The target was Coil containing protein, from unclassified Zobellviridae.

Target sequence, possibly one domain of the protein: MSISKSKIQKLVVVKRDLTRLEATKAALGVNKSYNRDKDIHLISEALIAAINERKELYWKLCEEVYNA

Starting antibody Fv, numbered sequentially along each chain: VH: EVQLQQSGAELVRPGALVKLSCKASGFTVTDYPIHWVKQRPEQGLEWIGWIHTGHGITIYDPRFRGKASITADTSSNTAYLQLSSLTSEDAAVYYCATTDEFTPDILAYWGQGTTLTVSA VL: DIQMTQSPSSLFASLGGKVTITCKASQDIYILLAWFQHKPGKGPRLLIHYASTLQPGIPSRFSGSGSGRDYSFSISNLEPEDIATYYCLQFIIPRTFGGGTKLEIK

Predicted complex (target, then binder):
Amino acid sequence: MSISKSKIQKLVVVKRDLTRLEATKAALGVNKSYNRDKDIHLISEALIAAINERKELYWKLCEEVYNA
Amino acid sequence: EVQLQQSGAELVRPGALVKLSCKASGFTVTDYPIHWVKQRPEQGLEWIGWIHTGHGITIYDPRFRGKASITADTSSNTAYLQLSSLTSEDAAVYYCATTDEFTPDILAYWGQGTTLTVSA
Amino acid sequence: DIQMTQSPSSLFASLGGKVTITCKASQDIYILLAWFQHKPGKGPRLLIHYASTLQPGIPSRFSGSGSGRDYSFSISNLEPEDIATYYCLQFIIPRTFGGGTKLEIK
């Protein structure tokens, strides 16, 4: 099975983005402590949403490759 | 701490069916995928596929479609590899593996392996 | 499928020496490549991911490099514990391992 170059490039971008976002989440301690600072709380929500969005895209790309 | 505990060795007859298990601790199978890998003597490692129950996704290498079935039970936090119509080519050590928190698909944590023997 | 051609299939080396193992992909894999150590009776051990990034806890005598289709992995200052089979893995989709390199130390 041959994977198209365009789909490979999309996978590469999504994987890179996830690695960077997850590293940022870990560095901020988002999941390890309650955070009462309103600005940090908003940043944490946006970061988690961005991670989840890329995970959904990643799994969708995986299905497209196998169903081609 | 992430741990994957695999079921014990299996001795089965050709044509039979076997189900191997991989119990996860330190994470939930709904949050991280479980991969399965086959290792035959002299043949090296082959990726079979993975399951991510949180996204409802199961994906197989085309060479294992029809041979392998990957499932998971979220209540027991356990993934399964079922192999059907067993032949001598299926005799191998089977590993389960999972990712770390930074990327969804590097195989950072591995189980001990389950040896499958197929007797004539 | 993205095929991974790993060379050599086996190596003999001396303690304190250096070895280099290569993997060539059938197409660009954009540094999405990992290196594993595998010893009998144990699960494989991840050494390097993204072609050159050492996993935490892995000694710096292990190294990796490469881009595009061509990747290499080296062990310097060889120790007896390095006797193992080494594999590359491309992790685009589907995942494929190289054929493995059996390292023996004499």
């Amino acid at each position: 099975m041959s994977i198209s170059k365009s789909k490979i490039q999309k996978l590469v971008v999504v994987k890179r983005d996830l690695t960077r976002l997850e590293a940022t989440k870990a560095a901020l301690g988002v999941n390890k402590s309650y955070n009462r600072d309103k600005d940090i709380h908003l940043i944490s929500e946006a970061l988690i949403a961005a991670i989840n969005e890329r995970k959904e895209l990643y799994w969708k790309l995986c299905e497209e490759v196998y169903n081609a | 701490e992430v741990q994957l505990q695999q079921s014990g060795a299996e001795l089965v007859r050709p044509g039979a069916l076997v189900k191997l298990s991989c119990k996860a601790s330190g994470f939930t199978v709904t949050d991280y995928p479980i991969h399965w890998v086959k290792q035959r003597p002299e043949q090296g490692l082959e990726w079979i596929g993975w399951i991510h129950t949180g996204h409802g996704i199961t994906i197989y290498d085309p060479r294992f479609r029809g041979k392998a079935s990957i499932t998971a039970d979220t209540s027991s936090n356990t993934a399964y590899l079922q192999l059907s119509s067993l032949t001598s080519e299926d005799a191998a050590v089977y590993y389960c593996a999972t990712t770390d928190e930074f990327t969804p698909d590097i195989l950072a944590y591995w189980g001990q392996g389950t040896t499958l023997t197929v007797s004539a | 499928d993205i095929q991974m051609t790993q060379s050599p299939s086996s190596l003999f080396a001396s303690l304190g020496g250096k070895v280099t193992i290569t993997c060539k992909a059938s197409q660009d894999i954009y540094i999405l490549l990992a290196w594993f150590q595998h010893k009998p009776g144990k699960g494989p051990r991840l050494l390097i991911h993204y072609a050159s990034t050492l996993q935490p806890g892995i000694p710096s005598r292990f190294s990796g490099s490469g881009s595009g289709r061509d990747y290499s992995f080296s062990i310097s200052n060889l120790e007896p514990e390095d006797i193992a089979t080494y594999y590359c893995l491309q992790f685009i989709i589907p995942r494929t391992f190289g054929g493995g390199t059996k390292l023996e130390i004499k």

All structures and effects described here were computed, with each outcome decided by a prediction of the interface and none by an assay.

## Candidate 1: heavy-chain position 101

Heavy-chain p.Glu101Asp was predicted to be neutral, so the starting design remained the running best. In CDR-H3, Glu101 had only grazed target Glu22. Aspartate kept the negative charge on a shorter side chain, but could not be placed reliably, leaving no structural basis for interpreting the result.

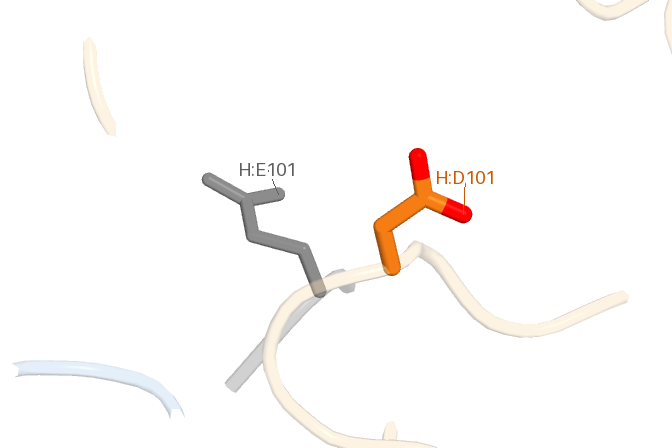
Heavy-chain p.Glu101Asp, with the old side chain in gray and the new in orange; target residues, blue in these close-ups, are too distant to appear. Here and below, any dashes link polar atoms that lie close in one sampled model; the text follows the consensus of the predictions, so the two can differ.

## Candidate 2: light-chain positions 93 and 94

The light-chain pair p.Ile93Leu/p.Pro94Ile was predicted to be strongly beneficial and became the running best. Both positions lie in CDR-L3. Leu93 covered the same target residues as isoleucine had, Cys62, Val65 and Tyr66, a hydrophobic patch suited to either isomer. Pro94 had rested against target Tyr66, whereas Ile94 found no stable partner.

The new interactions arose elsewhere. Heavy-chain Arg65 and the backbone of heavy-chain Tyr60 hydrogen-bonded to target Tyr66, and the heavy-chain Glu101 backbone to target Lys55, although contacts with target Ile8, Ala26 and Tyr58 were lost. Removing the proline may have let the loop settle differently, but the two mutations' contributions could not be separated.

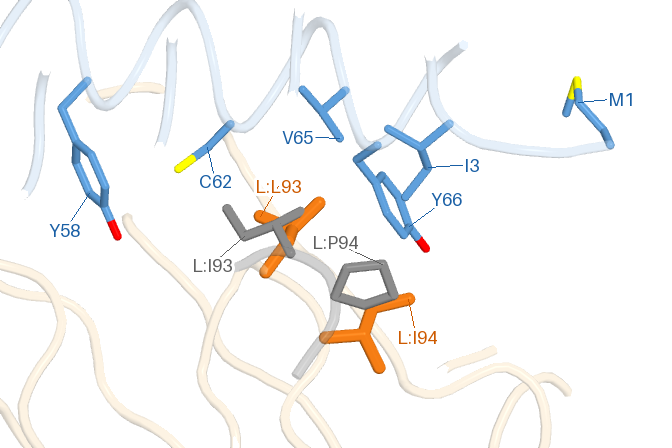
Light-chain p.Ile93Leu/p.Pro94Ile, shown with target residues including Cys62, Val65 and Tyr66.

## Candidate 3: heavy-chain 55 and light-chain 32

Combining heavy-chain p.His55Tyr with light-chain p.Leu32Trp was predicted to be deleterious, and neither was retained. In CDR-H2, His55 had hydrogen-bonded to target Glu56 and lain against target Trp59. Tyrosine spread across target Lys55, Glu56 and Trp59 without that bond. In CDR-L1, Trp32 added target Val12 to leucine's contact with Lys15. The binder also shifted, suggesting that one or both large rings fitted only at some cost to the rest of the interface.

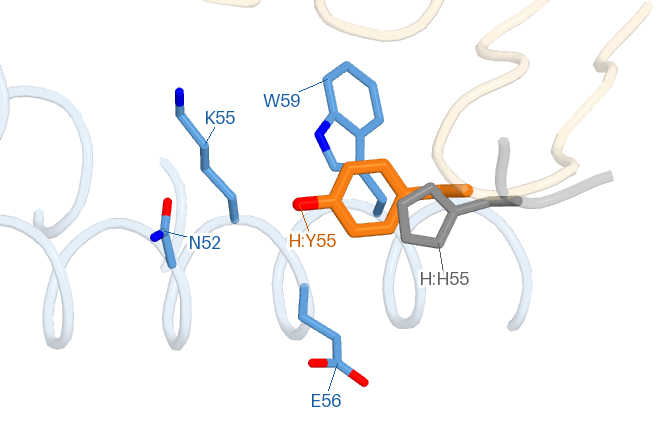
Heavy-chain p.His55Tyr beside target Lys55, Glu56 and Trp59.

## Candidate 4: heavy-chain 104 and light-chain 30

A deleterious effect was predicted for heavy-chain p.Pro104Glu/light-chain p.Tyr30Ser, leaving the running best unchanged. Pro104 of CDR-H3 had nestled against target Leu18, Tyr58 and Trp59; glutamate exchanged this nonpolar packing for a salt bridge to target Lys55. In CDR-L1, Tyr30 had covered target Val12, while the small serine only brushed target Arg16. The binder moved, and heavy-chain hydrogen bonds to target Glu56 and Tyr66 disappeared. The salt bridge apparently did not make up for these losses.

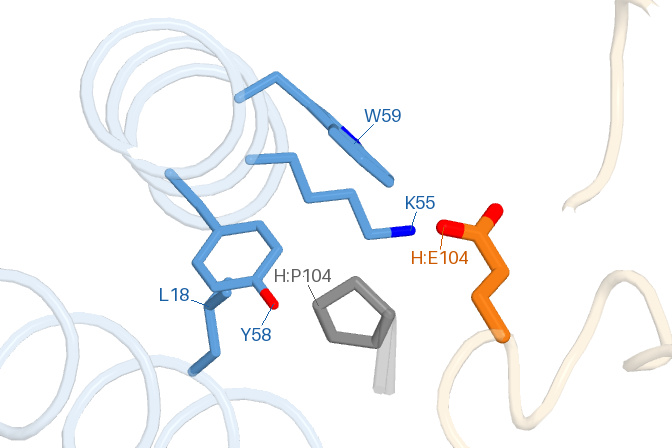
Heavy-chain p.Pro104Glu with target Leu18, Lys55, Tyr58 and Trp59.

## Candidate 5: light-chain position 32

On its own, light-chain p.Leu32Trp was predicted to be strongly deleterious and was discarded. Leucine had packed against target Lys15, but tryptophan had no dependable placement. The indole may be too bulky for this site, which would implicate it in candidate 3 as well. Why the penalty was milder alongside heavy-chain Tyr55 remained unclear.

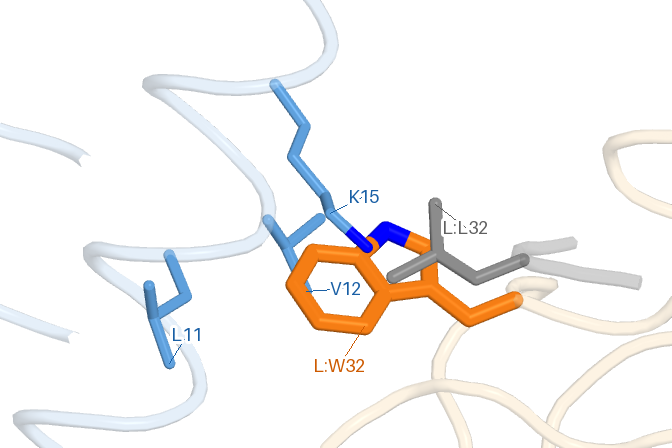
Light-chain p.Leu32Trp near target Leu11, Val12 and Lys15.

## Candidate 6: heavy-chain 59 and light-chain 92

Heavy-chain p.Ile59Val/light-chain p.Ile92Ser was predicted to be deleterious and was not carried forward. Val59 in CDR-H2 preserved the packing on target Tyr66. In CDR-L3, Ile92 had made a backbone hydrogen bond to target Lys15, but serine kept only a glancing contact with Val12 and Lys15. Since a backbone bond needs no particular side chain, isoleucine may have helped by positioning the loop. Heavy-chain His55 also switched its hydrogen bond from target Glu56 to Glu63. Either truncation could have been responsible.

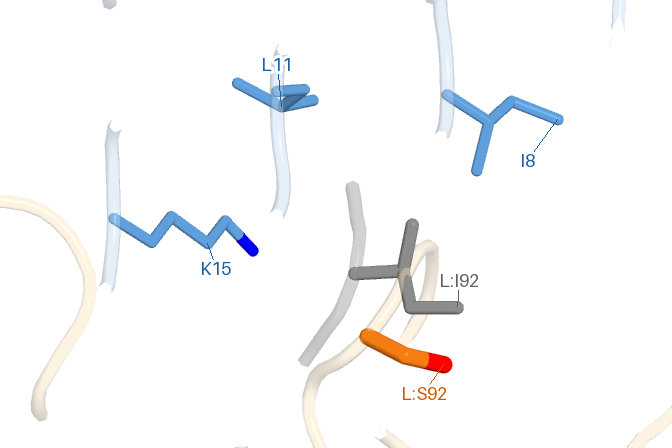
Light-chain p.Ile92Ser with target Ile8, Leu11 and Lys15.

## Candidate 7: light-chain positions 93 and 94

Exchanging the isomers in CDR-L3, light-chain p.Leu93Ile/p.Ile94Leu, was predicted to be deleterious, so Leu93 and Ile94 stayed. Ile93 left target Cys62, Val65 and Tyr66 for Leu11, and Leu94 made only marginal contact with Tyr66 where isoleucine had no steady partner. Heavy-chain Trp50 also lost target Cys62. With composition unchanged, the result pointed to the combined shape of the two residues.

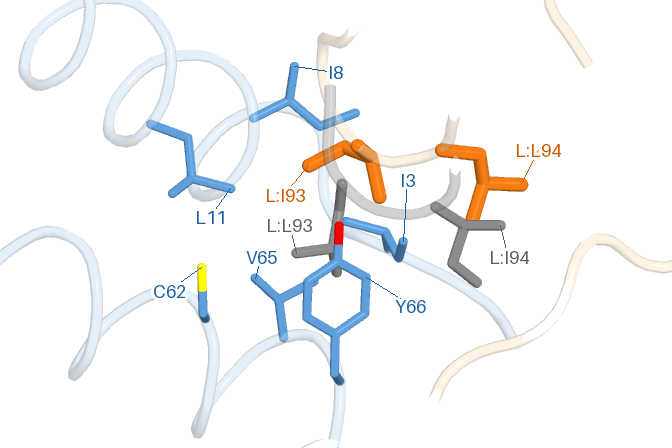
Light-chain p.Leu93Ile/p.Ile94Leu among target residues including Leu11, Cys62, Val65 and Tyr66.

## Candidate 8: heavy-chain positions 50 and 104

For heavy-chain p.Trp50Leu/p.Pro104Lys the prediction was deleterious, and the pair was dropped. Leu50 in CDR-H2 still reached target Trp59 but, unlike tryptophan, not Cys62. Lys104 gave up proline's packing on target Leu18, Tyr58 and Trp59 without a lasting replacement. As the binder shifted, neighboring CDR-H3 residues lost contacts with target Lys15, Glu22 and Lys55. A charged residue probably suited this nonpolar site poorly, although position 104 had again been changed only as part of a pair.

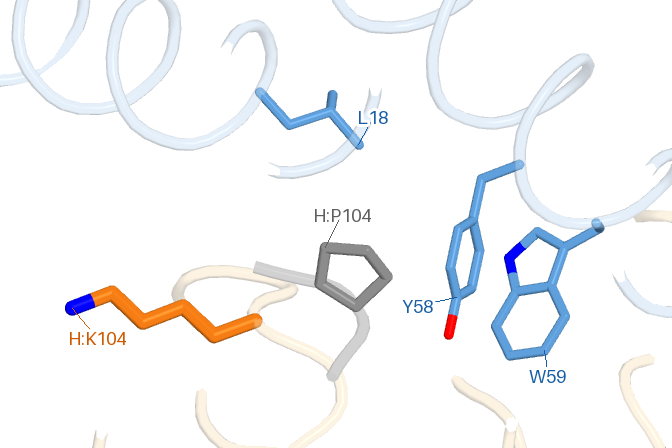
Heavy-chain p.Pro104Lys with target Leu18, Tyr58 and Trp59.

## Candidate 9: heavy-chain position 53

Heavy-chain p.Thr53Pro was predicted to be neutral and did not replace the running best. Neither residue at this CDR-H2 position consistently touched the target, which may explain why a more rigid backbone was tolerated. Light-chain Ile92 gained packing on target Ile8, with no evident benefit.

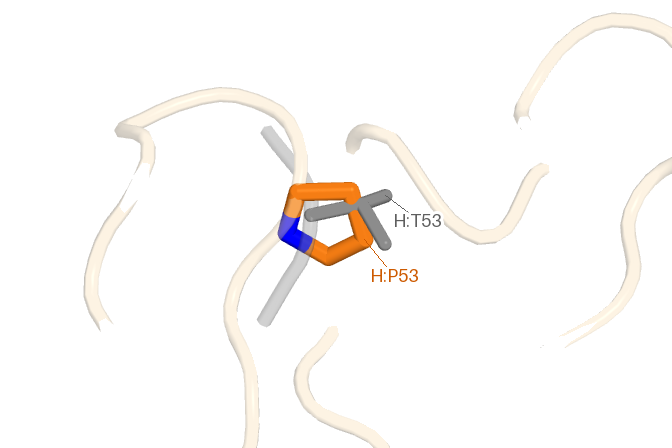
Heavy-chain p.Thr53Pro, with no target residue near enough to be drawn.

## Candidate 10: heavy-chain positions 58 and 59

With heavy-chain p.Thr58Arg/p.Ile59Trp, a beneficial effect was predicted, and both mutations entered the running best. Thr58 of CDR-H2 had skimmed target Tyr66, and arginine made no persistent contact. Heavy-chain Trp59 kept isoleucine's packing on target Tyr66 and added a hydrogen bond to its backbone, something an indole NH can offer and an aliphatic side chain cannot. This made tryptophan the likelier contributor, though it was not tested alone.

Nearby, heavy-chain Trp50 moved from target Cys62 to Tyr66, and heavy-chain His55 from target Glu56 to Glu63. The same changes had occurred in candidate 6, so they did not by themselves ensure a gain.

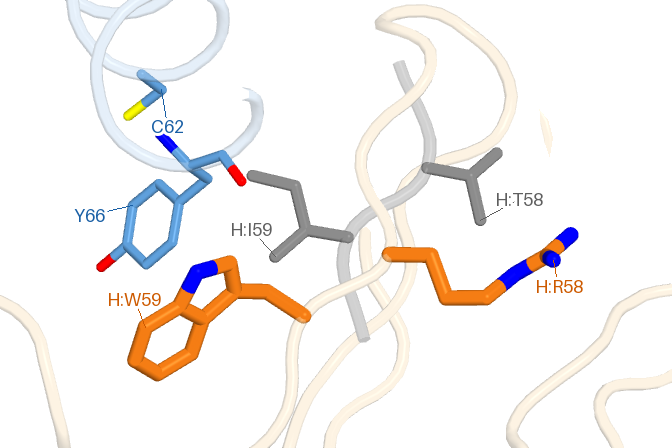
Heavy-chain p.Thr58Arg/p.Ile59Trp beside target Cys62 and Tyr66.

## Candidate 11: light-chain position 93

The single reversion light-chain p.Leu93Ile was predicted to be neutral, and leucine was kept. Both isomers packed against target Val65 and Tyr66 and hydrogen-bonded to Tyr66 through the backbone. Their equivalence suggested that position 94 had mattered more in candidates 2 and 7, although the heavy chain had since changed.

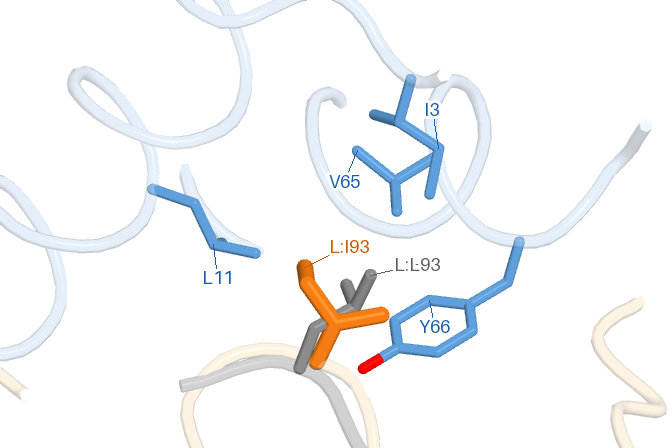
Light-chain p.Leu93Ile with target Ile3, Leu11, Val65 and Tyr66.

## Candidate 12: heavy-chain positions 52 and 59

Heavy-chain p.His52Phe/p.Trp59Ile was predicted to be deleterious, and the running best stood. Phe52 in CDR-H2 lay against target Trp59 as histidine had. The restored Ile59 packed on target Cys62 and Tyr66 but lacked the bond to the Tyr66 backbone. The binder shifted, heavy-chain Trp50 lost target Tyr66, and heavy-chain His55 returned to target Glu56. This partial reversal of candidate 10 supported a role for the tryptophan, without excluding a cost from Phe52.

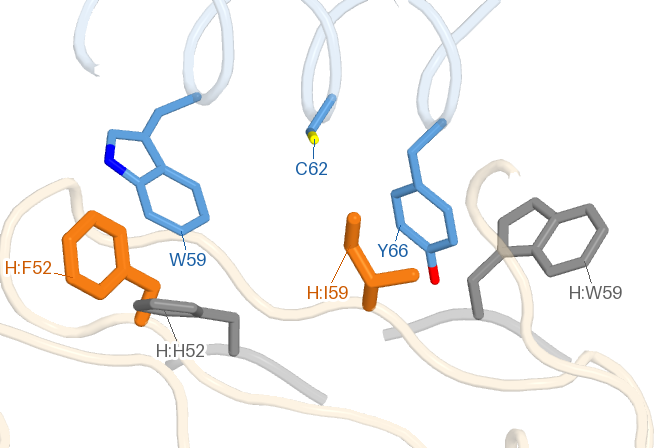
Heavy-chain p.His52Phe/p.Trp59Ile with target Trp59, Cys62 and Tyr66.

## Candidate 13: heavy-chain position 104

A neutral outcome was predicted for heavy-chain p.Pro104Leu, so proline remained. Leucine preserved the packing on target Tyr58 and Trp59, traded Leu18 for Lys55, and formed a backbone hydrogen bond to Tyr58. Together with the charged variants in candidates 4 and 8, this suggested that nonpolar contact with the target's aromatic rings mattered more than the proline ring itself.

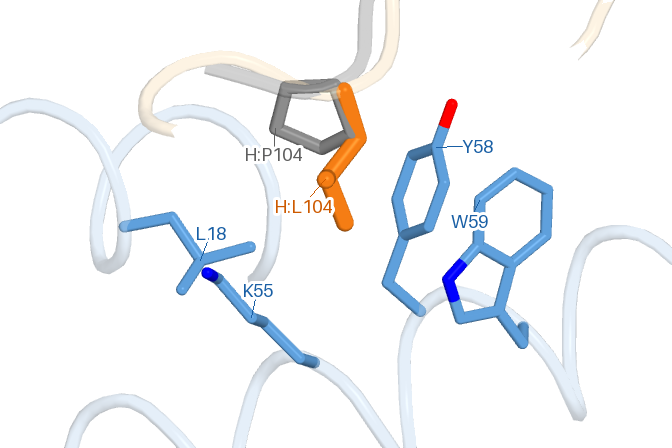
Heavy-chain p.Pro104Leu against target Leu18, Lys55, Tyr58 and Trp59.

## Candidate 14: heavy-chain position 55

Heavy-chain p.His55Ile was predicted to be strongly deleterious and was rejected. Histidine had packed on target Trp59 and Glu63 while hydrogen-bonding to the latter; isoleucine retained only Trp59. Heavy-chain Ile57 also lost target Trp59, and light-chain Tyr50 its bond to the target Lys15 backbone. Depriving the Glu63 carboxylate of a polar partner plausibly accounted for much of the penalty.

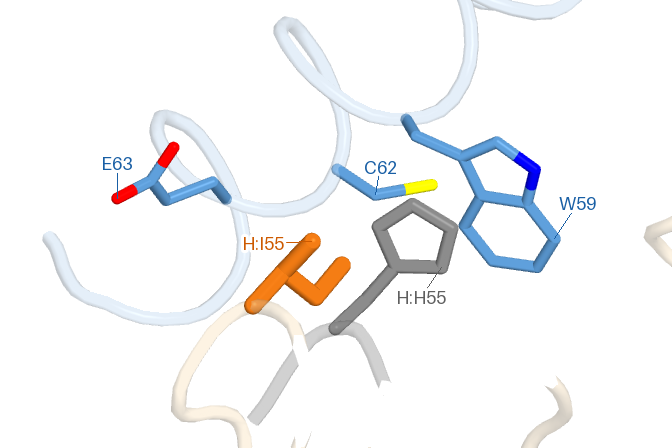
Heavy-chain p.His55Ile near target Trp59, Cys62 and Glu63.

## Candidate 15: heavy-chain 55 and light-chain 93

The combination heavy-chain p.His55Arg/light-chain p.Leu93Ile was predicted to be deleterious and was set aside. Arg55 kept histidine's packing and formed salt bridges with target Glu56 and Glu63. Ile93 retained leucine's contacts and also reached target Ile3 and Leu11. However, light-chain Tyr50 and Arg95 lost their hydrogen bonds to the target Lys15 backbone and Tyr66, respectively. Because Ile93 alone had been neutral, arginine was the probable cause. Complementary charge seemed insufficient here, perhaps because the compact imidazole fitted better than a long, flexible side chain.

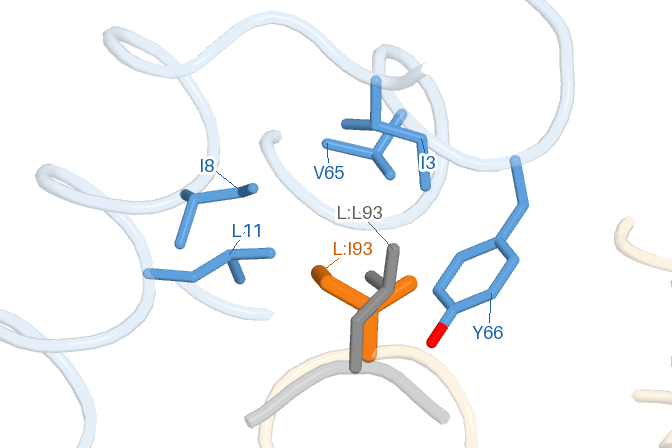
Light-chain p.Leu93Ile with target Ile3, Ile8, Leu11, Val65 and Tyr66.

## Candidate 16: light-chain position 32

Light-chain p.Leu32Val was predicted to be beneficial and became the running best. Leucine had packed against target Val12 and Lys15, which valine only grazed, and light-chain Tyr50 lost its bond to the Lys15 backbone. The contacts therefore did not explain the gain. Relief of crowding was one possibility, consistent with the poor outcomes for tryptophan at this position.

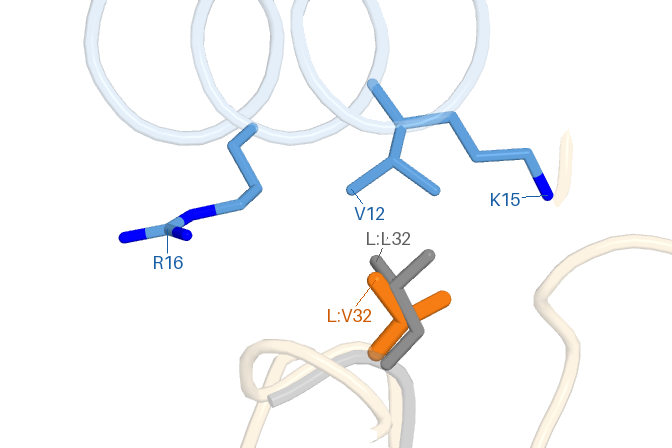
Light-chain p.Leu32Val beside target Val12, Lys15 and Arg16.

## The resulting design and the target's preferences

Candidate 16 was the best design overall, carrying heavy-chain p.Thr58Arg/p.Ile59Trp and light-chain p.Leu32Val/p.Ile93Leu/p.Pro94Ile. It was predicted to be far better than the starting design, with moderate confidence in the modelled interface.

Final sequence: VH: EVQLQQSGAELVRPGALVKLSCKASGFTVTDYPIHWVKQRPEQGLEWIGWIHTGHGIRWYDPRFRGKASITADTSSNTAYLQLSSLTSEDAAVYYCATTDEFTPDILAYWGQGTTLTVSA VL: DIQMTQSPSSLFASLGGKVTITCKASQDIYIVLAWFQHKPGKGPRLLIHYASTLQPGIPSRFSGSGSGRDYSFSISNLEPEDIATYYCLQFILIRTFGGGTKLEIK

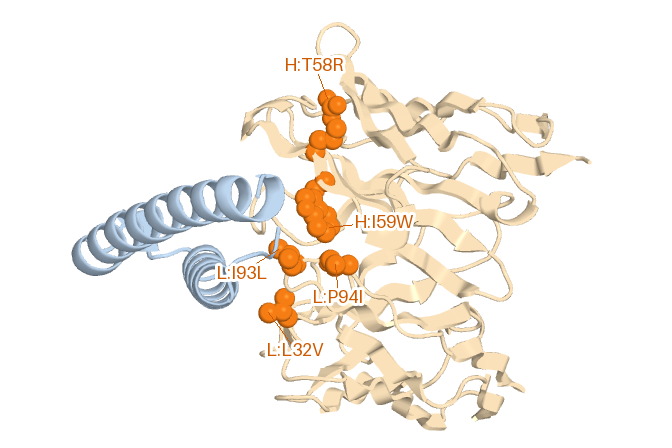
The final complex, with the target in pale blue, the binder in pale orange and the side chains that differ from the start as orange spheres.

The predictions favored a binder that gathered aromatic and aliphatic side chains around the target's helical patch of Tyr58, Trp59, Cys62, Val65 and Tyr66. Target Tyr66 was covered by heavy-chain Trp50, Ile57 and Trp59 and by light-chain position 93, where leucine and isoleucine served equally. Light-chain Ile94 was present in the best designs despite lacking a direct role. Target Tyr58 and Trp59 were suited by nonpolar proline or leucine at heavy-chain 104, and target Glu63 by a compact hydrogen-bonding histidine at heavy-chain 55.

Around target Val12 and Lys15, the favored arrangement kept light-chain Tyr30 and Ile92, a small valine at light-chain 32, and the salt bridge from heavy-chain Asp105 to Lys15. The clearest mutations to avoid were tryptophan at light-chain 32 and isoleucine at heavy-chain 55. Evidence from paired mutations also argued, less firmly, against tyrosine or arginine at heavy-chain 55, charge at heavy-chain 104, and shrinking heavy-chain 50 or 59 or light-chain 30 or 92. Added salt bridges or broader contact did not in themselves improve predicted binding.